# Fitting a nanobody to an S4 domain protein

A tyrosine in a loop of the target, an S4 domain protein from Anaerococcus, lay among residues from all three binding loops (CDRs) and the framework of the starting nanobody. Nothing here was measured: the structures and all effects on binding were computed predictions.

Target sequence: MRLDNLVSEFVNLSRSKAQTLIKRRLIKVNYQIIDNPSKIVEENSLISIRREGRFIFDKVIGKSKKDNYHIEYRKYK

Starting nanobody sequence: QVQLQESGGGLVQAGGSLRLSCAASGNTSSIHDMGWYRQAPGKEREFVAAIVPGDKTNYADSVKGRFTISRDNAKNTVYLQMNSLKPEDTAVYYCASNADEYWGQGTQVTVSS

This is the structural model for those sequences.
């Protein structure tokens, strides 16, 4: 799953705004800063978003209309 | 509110092995993930390994196949088994929790040729 899609879902932002956050180096995936919005993120990855919290991407549970994905995730403080 | 204490560092010859431990104390129920970074003199701190919920592990490419992270939830302790050590593994190794919210003081690992 692309990182920009996950960030957009986690913080309820447009994909374009999520890409901006990623390019500003505000996101870590599994303890590493990732500044590539197209980075493919695997299930069970930890995503840390500065000032928003920590999220575990659990799994993709379905695909909705227009190529939107439904995902299962958990948010931690 | 969480304290992390590293141990197990030291001097070892190239090709050798070392096991680091990181014990957490304080409000340990708030810990969801733990990991290791390292910093060599004059270099930026770099990621080494992490264990996240569901016991999923992740490693830097430079240590894959040589290092293994594990944890004992009953002891609130994470371990880093370092095998086939190289001089370029020489660094201060830092334990971190909840991504980078809490940090230990570091333990020196020195690998001699």
């Amino acid at each position: 799953m692309r990182l920009d899609n996950l960030v957009s879902e986690f913080v309820n932002l447009s994909r374009s705004k999520a890409q901006t956050l990623i390019k500003r180096r505000l996101i870590k995936v599994n303890y590493q800063i990732i500044d590539n919005p197209s980075k493919i993120v695997e299930e069970n990855s930890l995503i840390s978003i500065r000032r928003e919290g920590r999220f575990i991407f659990d799994k993709v549970i379905g695909k909705s209309k227009k190529d939107n994905y439904h995902i299962e995730y958990r948010k931690y403080k | 509110q969480v304290q992390l204490q590293e141990s197990g560092g030291g001097l070892v010859q190239a090709g050798g092995s070392l096991r680091l431990s990181c014990a957490a104390s304080g409000n340990t129920s708030s810990i969801h993930d733990m990991g290791w970074y390292r910093q060599a003199p004059g270099k930026e701190r770099e990621f080494v390994a992490a264990i996240v919920p569901g016991d999923k592990t992740n490693y830097a490419d430079s240590v894959k196949g040589r290092f293994t992270i594990s944890r004992d939830n009953a002891k609130n302790t994470v371990y880093l088994q370092m095998n086939s050590l190289k001089p370029e593994d020489t660094a201060v190794y830092y334990c971190a929790s909840n991504a980078d919210e809490y940090w230990g003081q570091g333990t020196q690992v020195t690998v001699s040729s």

With each chain numbered sequentially, not by an antibody scheme, that tyrosine was target Tyr31. Each step changed the best binder so far, called the current lead, and was compared with it.

## 1. Gly35Trp

Binder Gly35, in CDR1, only grazed target Tyr31. With tryptophan there, the design ranked lower and could not be placed reliably on the target. Glycine has no side chain, and a large indole probably found too little room.

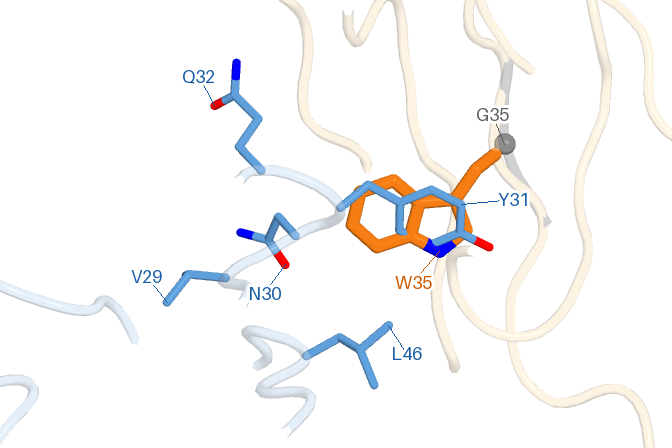
Gly35Trp overlaid on the earlier pose near target Asn30, Tyr31 and Gln32, with the old residue gray, the new one orange and target residues blue. Throughout, dashed lines are the polar contacts of just the one model drawn; the text follows the consensus of the predictions, so the two can differ.

## 2. Gly35Asp + Asn58Arg

The same glycine became aspartate, while CDR2 Asn58, which rested against target Asn30, became arginine. The pair was inferior by the score and gave no dependable binding geometry. A buried charge or an overlong arginine could have been responsible.

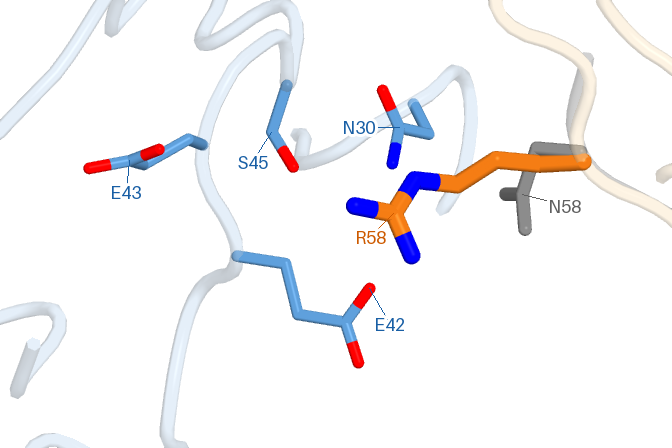
Asn58Arg overlaid on the earlier pose near target Asn30, Glu42 and Glu43.

## 3. Asp33Glu + Asp100Tyr

CDR1 Asp33 hydrogen-bonded to target Tyr31 and lay against both it and target Leu46, while CDR3 Asp100 formed a salt bridge with target Lys28. Changing them to glutamate and tyrosine lowered the ranking and left the complex uncertain. The longer acid may have misplaced a hydrogen bond, or the loss of charge at position 100 may have mattered.

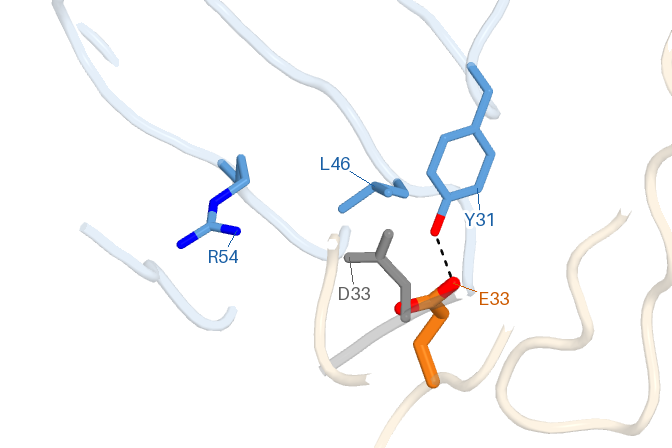
Asp33Glu beside target Tyr31, Leu46 and Arg54.

## 4. Pro53Val + Asp100Gly

Valine replaced CDR2 Pro53, which touched target Ile56, and glycine replaced binder Asp100, the partner of target Lys28. This variant ranked lower, with no trustworthy placement. Glycine cannot form the salt bridge, a plausible cost, but this step could not separate the changes.

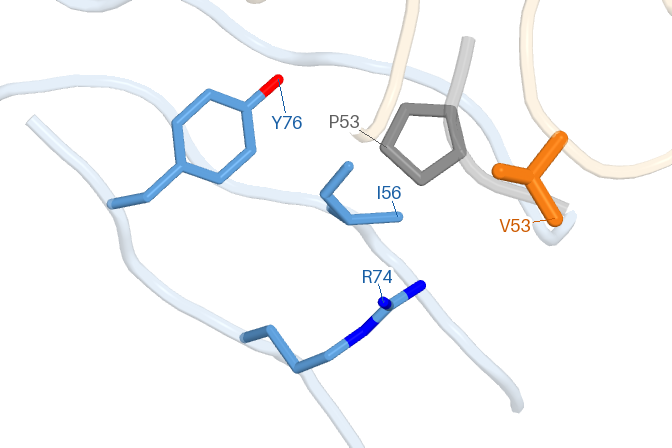
Pro53Val near target Ile56, Arg74 and Tyr76.

## 5. His32Trp + Ala99Ser

CDR1 His32 leaned on target Tyr76, and CDR3 Ala99 made a backbone hydrogen bond to target Tyr31. With tryptophan and serine in their places, the design was inferior by the score. Its orientation was unresolved, so no contacts could show whether added bulk or added polarity was at fault.

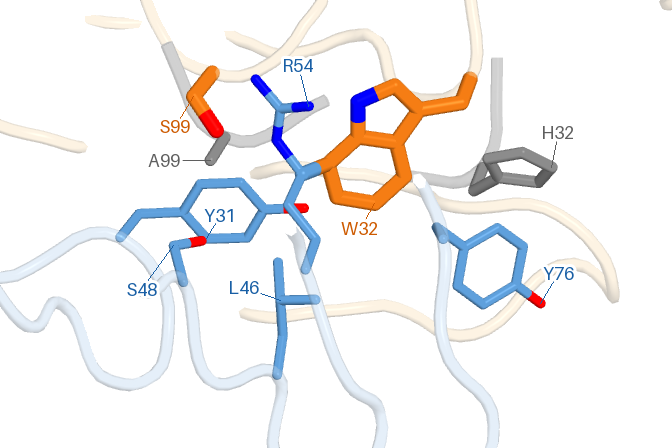
His32Trp + Ala99Ser with target Tyr31, Arg54 and Tyr76.

## 6. Pro53Ile

Binder Pro53, against target Ile56, became isoleucine. The design ranked far higher and became the current lead.

Ile53 still touched target Ile56, and the new contacts arose elsewhere in CDR2. Binder Val52 met target Asn30, binder Lys56 settled against target Glu42, and binder Asn58 hydrogen-bonded to target Gln32. Proline's ring restricts the backbone, so removing it may have let the whole loop sit more closely.

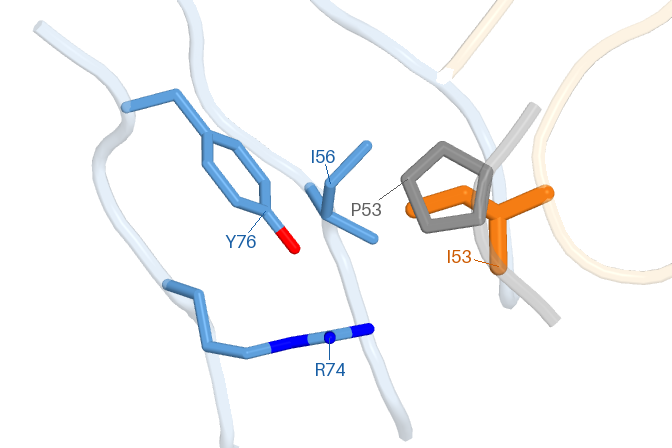
Pro53Ile near target Ile56, Arg74 and Tyr76.

## 7. His32Asn + Met34Lys

In CDR1, asparagine replaced His32, which touched target Tyr76, and lysine replaced Met34, whose backbone bonded to target Tyr31. The result was superior by the score, and both changes were carried forward.

Asn32 had no lasting target contact, while Lys34 kept the backbone bond. Binder Ile31 now reached target Ile56 and Tyr76, and binder Asp33 formed a salt bridge with target Arg54, although binder Asn98 lost its backbone bond to that arginine. The benefit probably came from a resettling of CDR1, for which neither change could be credited alone.

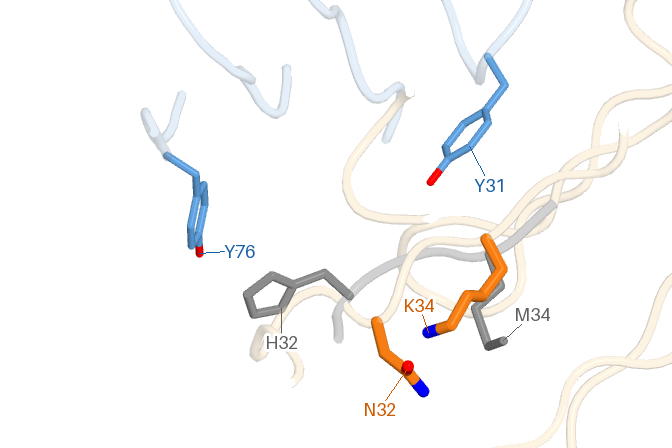
His32Asn + Met34Lys with target Tyr31 and Tyr76.

## 8. Ile53Val

Binder Ile53, in contact with target Ile56, was shortened to valine. The ranking was essentially unchanged, and the current lead kept isoleucine. Valine made the same contact, so the extra carbon seemed dispensable. This also cast suspicion on Asp100Gly in step 4, though the surrounding sequence differed.

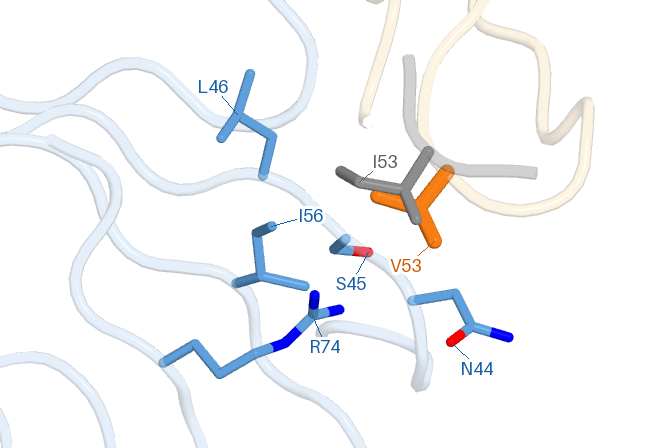
Ile53Val near target Asn44, Leu46 and Ile56.

## 9. Ser97Leu

Leucine replaced CDR3 Ser97, which only brushed target Tyr31. The variant ranked far lower and had no credible bound arrangement. As at binder position 35, a faint contact may have marked a tight space with no room for a larger side chain.

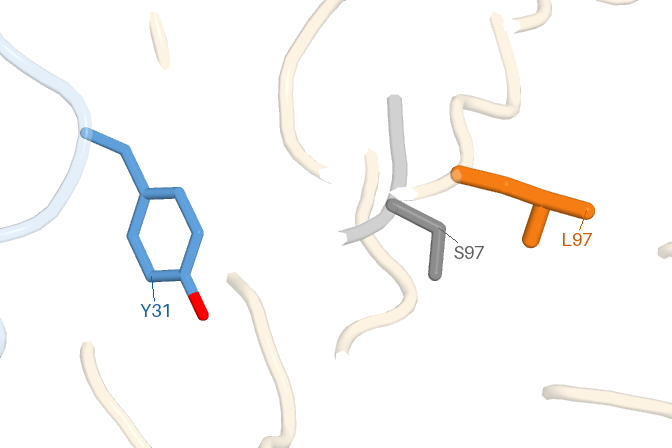
Ser97Leu beside target Tyr31.

## 10. Ile53Tyr

Binder Ile53, against target Ile56, was next exchanged for tyrosine. The two designs were about level by the score, so isoleucine stayed. The ring touched target Asn44 and Arg74 as well as Ile56, and binder Lys56 reached target Ser45. These extra contacts brought no clear advantage, consistent with the idea that losing proline was what mattered here.

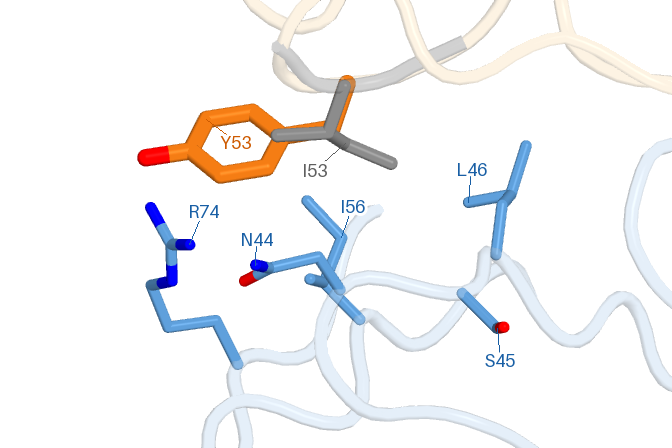
Ile53Tyr among target Asn44, Ile56 and Arg74.

## 11. Asn98Leu + Ala99Asn

CDR3 Asn98 and Ala99 each made a backbone hydrogen bond to target Tyr31 and lay against target Arg54. Substituting leucine and asparagine gave a design far inferior by the score, with no reliable placement. Backbone bonds depend on loop shape, which either new side chain might have disturbed.

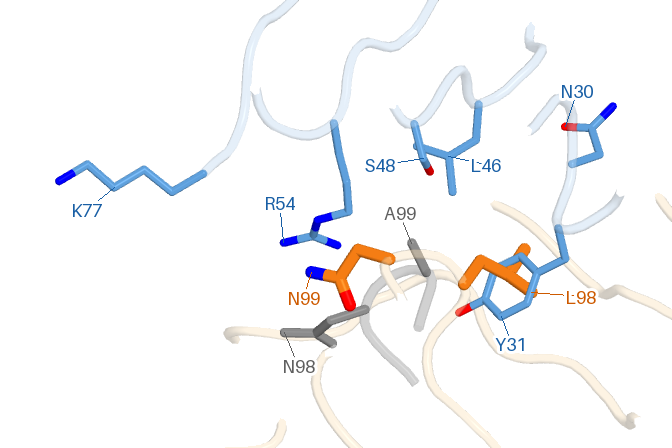
Asn98Leu + Ala99Asn overlaid on the earlier pose near target Tyr31, Leu46 and Arg54.

## 12. Asn58Lys + Asp100Asn

Binder Asn58 hydrogen-bonded to target Gln32 and the backbone of target Asn30, while binder Asp100 formed salt bridges with target Lys28 and Arg50. With lysine and asparagine in their places, the design ranked far lower, and its position on the target was uncertain. Lysine cannot accept hydrogen bonds as an amide does, and asparagine lacks aspartate's charge, so either change could have been costly.

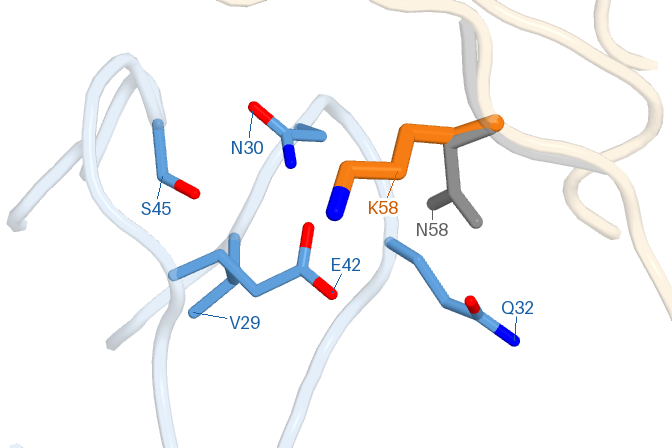
Asn58Lys overlaid on the earlier pose near target Asn30, Gln32 and Glu42.

## 13. Gly35Ile + Ser97Ile

Binder Gly35 and Ser97, both in light contact with target Tyr31, became isoleucines. The variant was far inferior by the score and yielded no convincing complex. Crowding around the tyrosine was the likely cause, in line with the separate enlargements in steps 1 and 9.

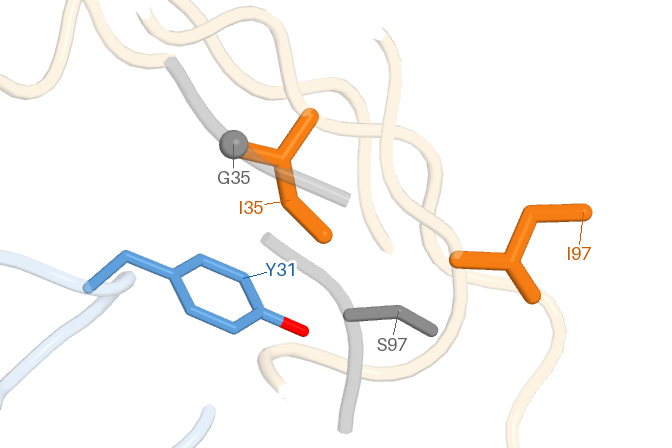
Gly35Ile + Ser97Ile beside target Tyr31.

## 14. Ala50Leu

CDR2 Ala50, which sat against target Tyr31, became leucine. This design ranked far lower.

Leu50 still touched the tyrosine, but the binder shifted. Its Asn32, Phe47 and Val52 gained contacts with target Tyr76, Asn30 and Ile56, respectively. Meanwhile, binder Ile31 left target Ile56 and Tyr76, and binder Lys34 lost its backbone bond to target Tyr31. The larger side chain apparently acted as a wedge.

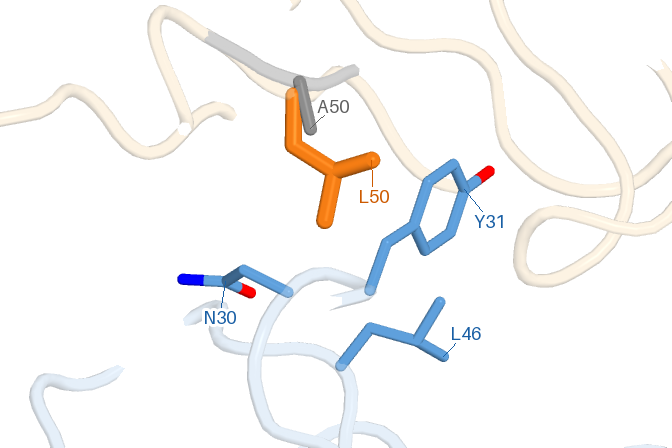
Ala50Leu near target Asn30, Tyr31 and Leu46, with the old binder overlaid on the new pose.

## 15. Gly54His

Histidine replaced CDR2 Gly54, which had no persistent contact with the target. The variant ranked higher and became the current lead.

His54 merely grazed target Asn44. Over in CDR1, Ser29 came to lie against target Tyr76, and both Ser29 and Asp33 hydrogen-bonded to it. Binder Asp33 lost its salt bridge to target Arg54, binder Lys34 its backbone bond to target Tyr31, and binder Val52 its contact with target Leu46. This mixed exchange did not clearly explain the gain, which may have been indirect.

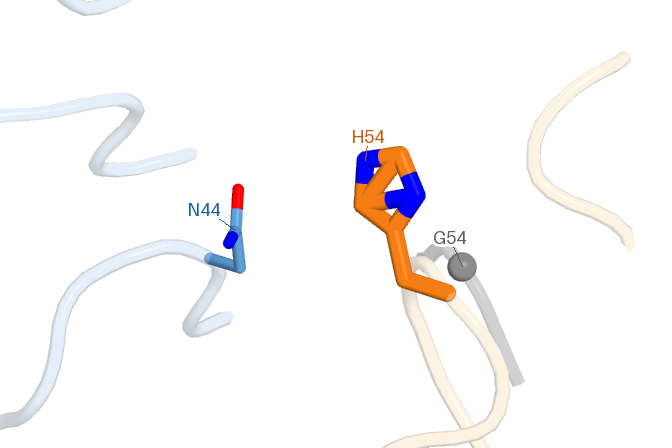
Gly54His beside target Asn44.

## 16. Asp33Tyr

Binder Asp33 now hydrogen-bonded to target Tyr31 and Tyr76 and also touched target Leu46. Tyrosine in its place was far inferior by the score, leaving no well-defined complex. The ring was probably too large for a space suited to a short polar group.

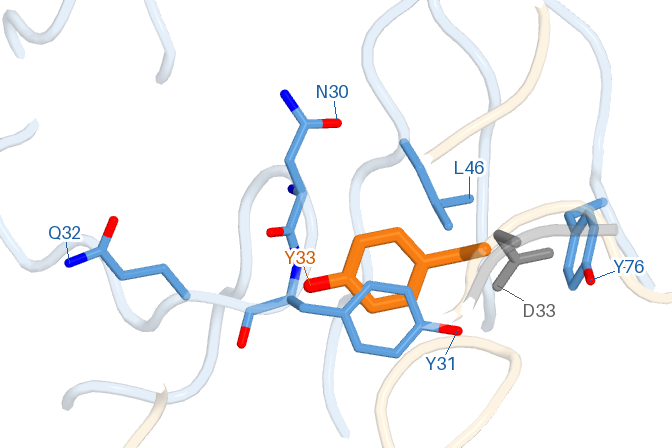
Asp33Tyr overlaid on the earlier pose near target Tyr31, Leu46 and Tyr76.

## 17. Asp33Asn

The same aspartate, linking target Tyr31 and Tyr76, became asparagine, its neutral counterpart. The design ranked lower, and aspartate was retained.

Asn33 kept the contacts with target Tyr31 and Leu46 but lost the bond to target Tyr76. Binder Ser29 also left that tyrosine, and binder Ile31 left target Ile56. New contacts from binder Asn32, Lys34 and Val52 to target Tyr76, Tyr31 and Leu46, respectively, apparently did not compensate. Since size barely changed, the carboxylate itself seemed to matter.

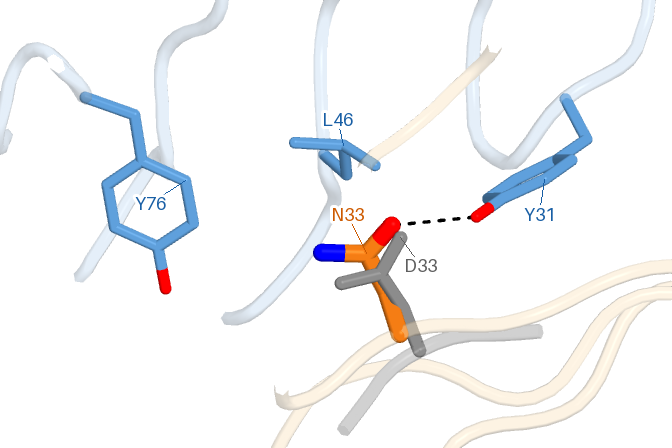
Asp33Asn with target Tyr31, Leu46 and Tyr76.

## 18. Ile53Val

Binder Ile53, now next to His54 and touching target Asn44 and Ile56, was again shortened to valine. The ranking scarcely moved, and the current lead stood. Valine preserved both contacts, which probably explained the tie.

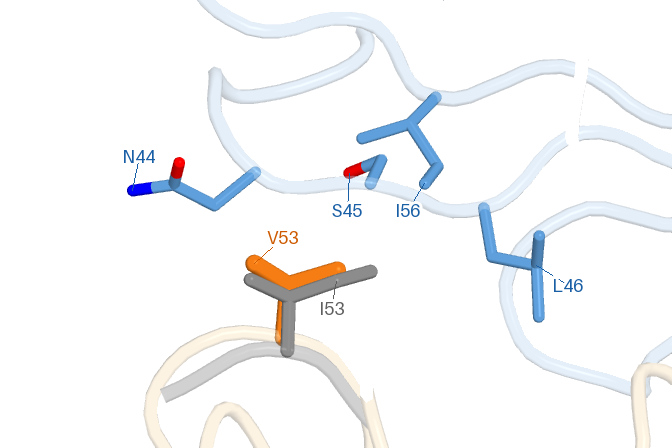
Ile53Val near target Asn44, Ser45 and Ile56.

## The final design and what the target favored

The best design came from step 15 and carried His32Asn + Met34Lys + Pro53Ile + Gly54His. It ranked far higher than the start, and its interface was predicted with confidence.

Final nanobody sequence: QVQLQESGGGLVQAGGSLRLSCAASGNTSSINDKGWYRQAPGKEREFVAAIVIHDKTNYADSVKGRFTISRDNAKNTVYLQMNSLKPEDTAVYYCASNADEYWGQGTQVTVSS

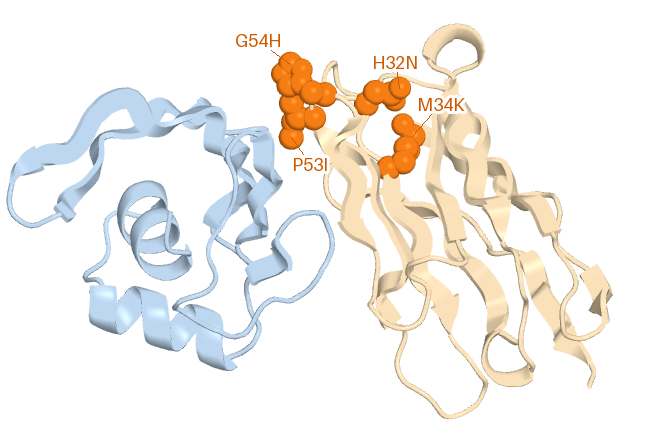
The final complex, with the target pale blue, the binder pale orange and side chains that differ from the start as orange spheres.

The predictions favored a close enclosure of target Tyr31. Binder Tyr37 and Phe47 in the framework, with Ala50 and Val52, supplied aromatic and small nonpolar surfaces, while Asp33 and the backbones of Asn98 and Ala99 supplied hydrogen bonds. Aspartate, which also bonded to target Tyr76, was the preferred residue among those tried at position 33.

Around this center, the favored binder paired Asp100 with target Lys28 and Arg54, Lys56 with target Glu42, and the amide of Asn58 with target Asn30 and Gln32. Its Ser29 and Ile31 lay against target Tyr76. None of these binder positions was changed alone, so their individual worth remained an inference.

At binder position 53, facing target Ile56, isoleucine, valine and tyrosine served about equally, and proline was best avoided. Above all, the predictions favored keeping binder positions 35, 50 and 97 small, since every design that added bulk at these sites beside target Tyr31 ranked lower.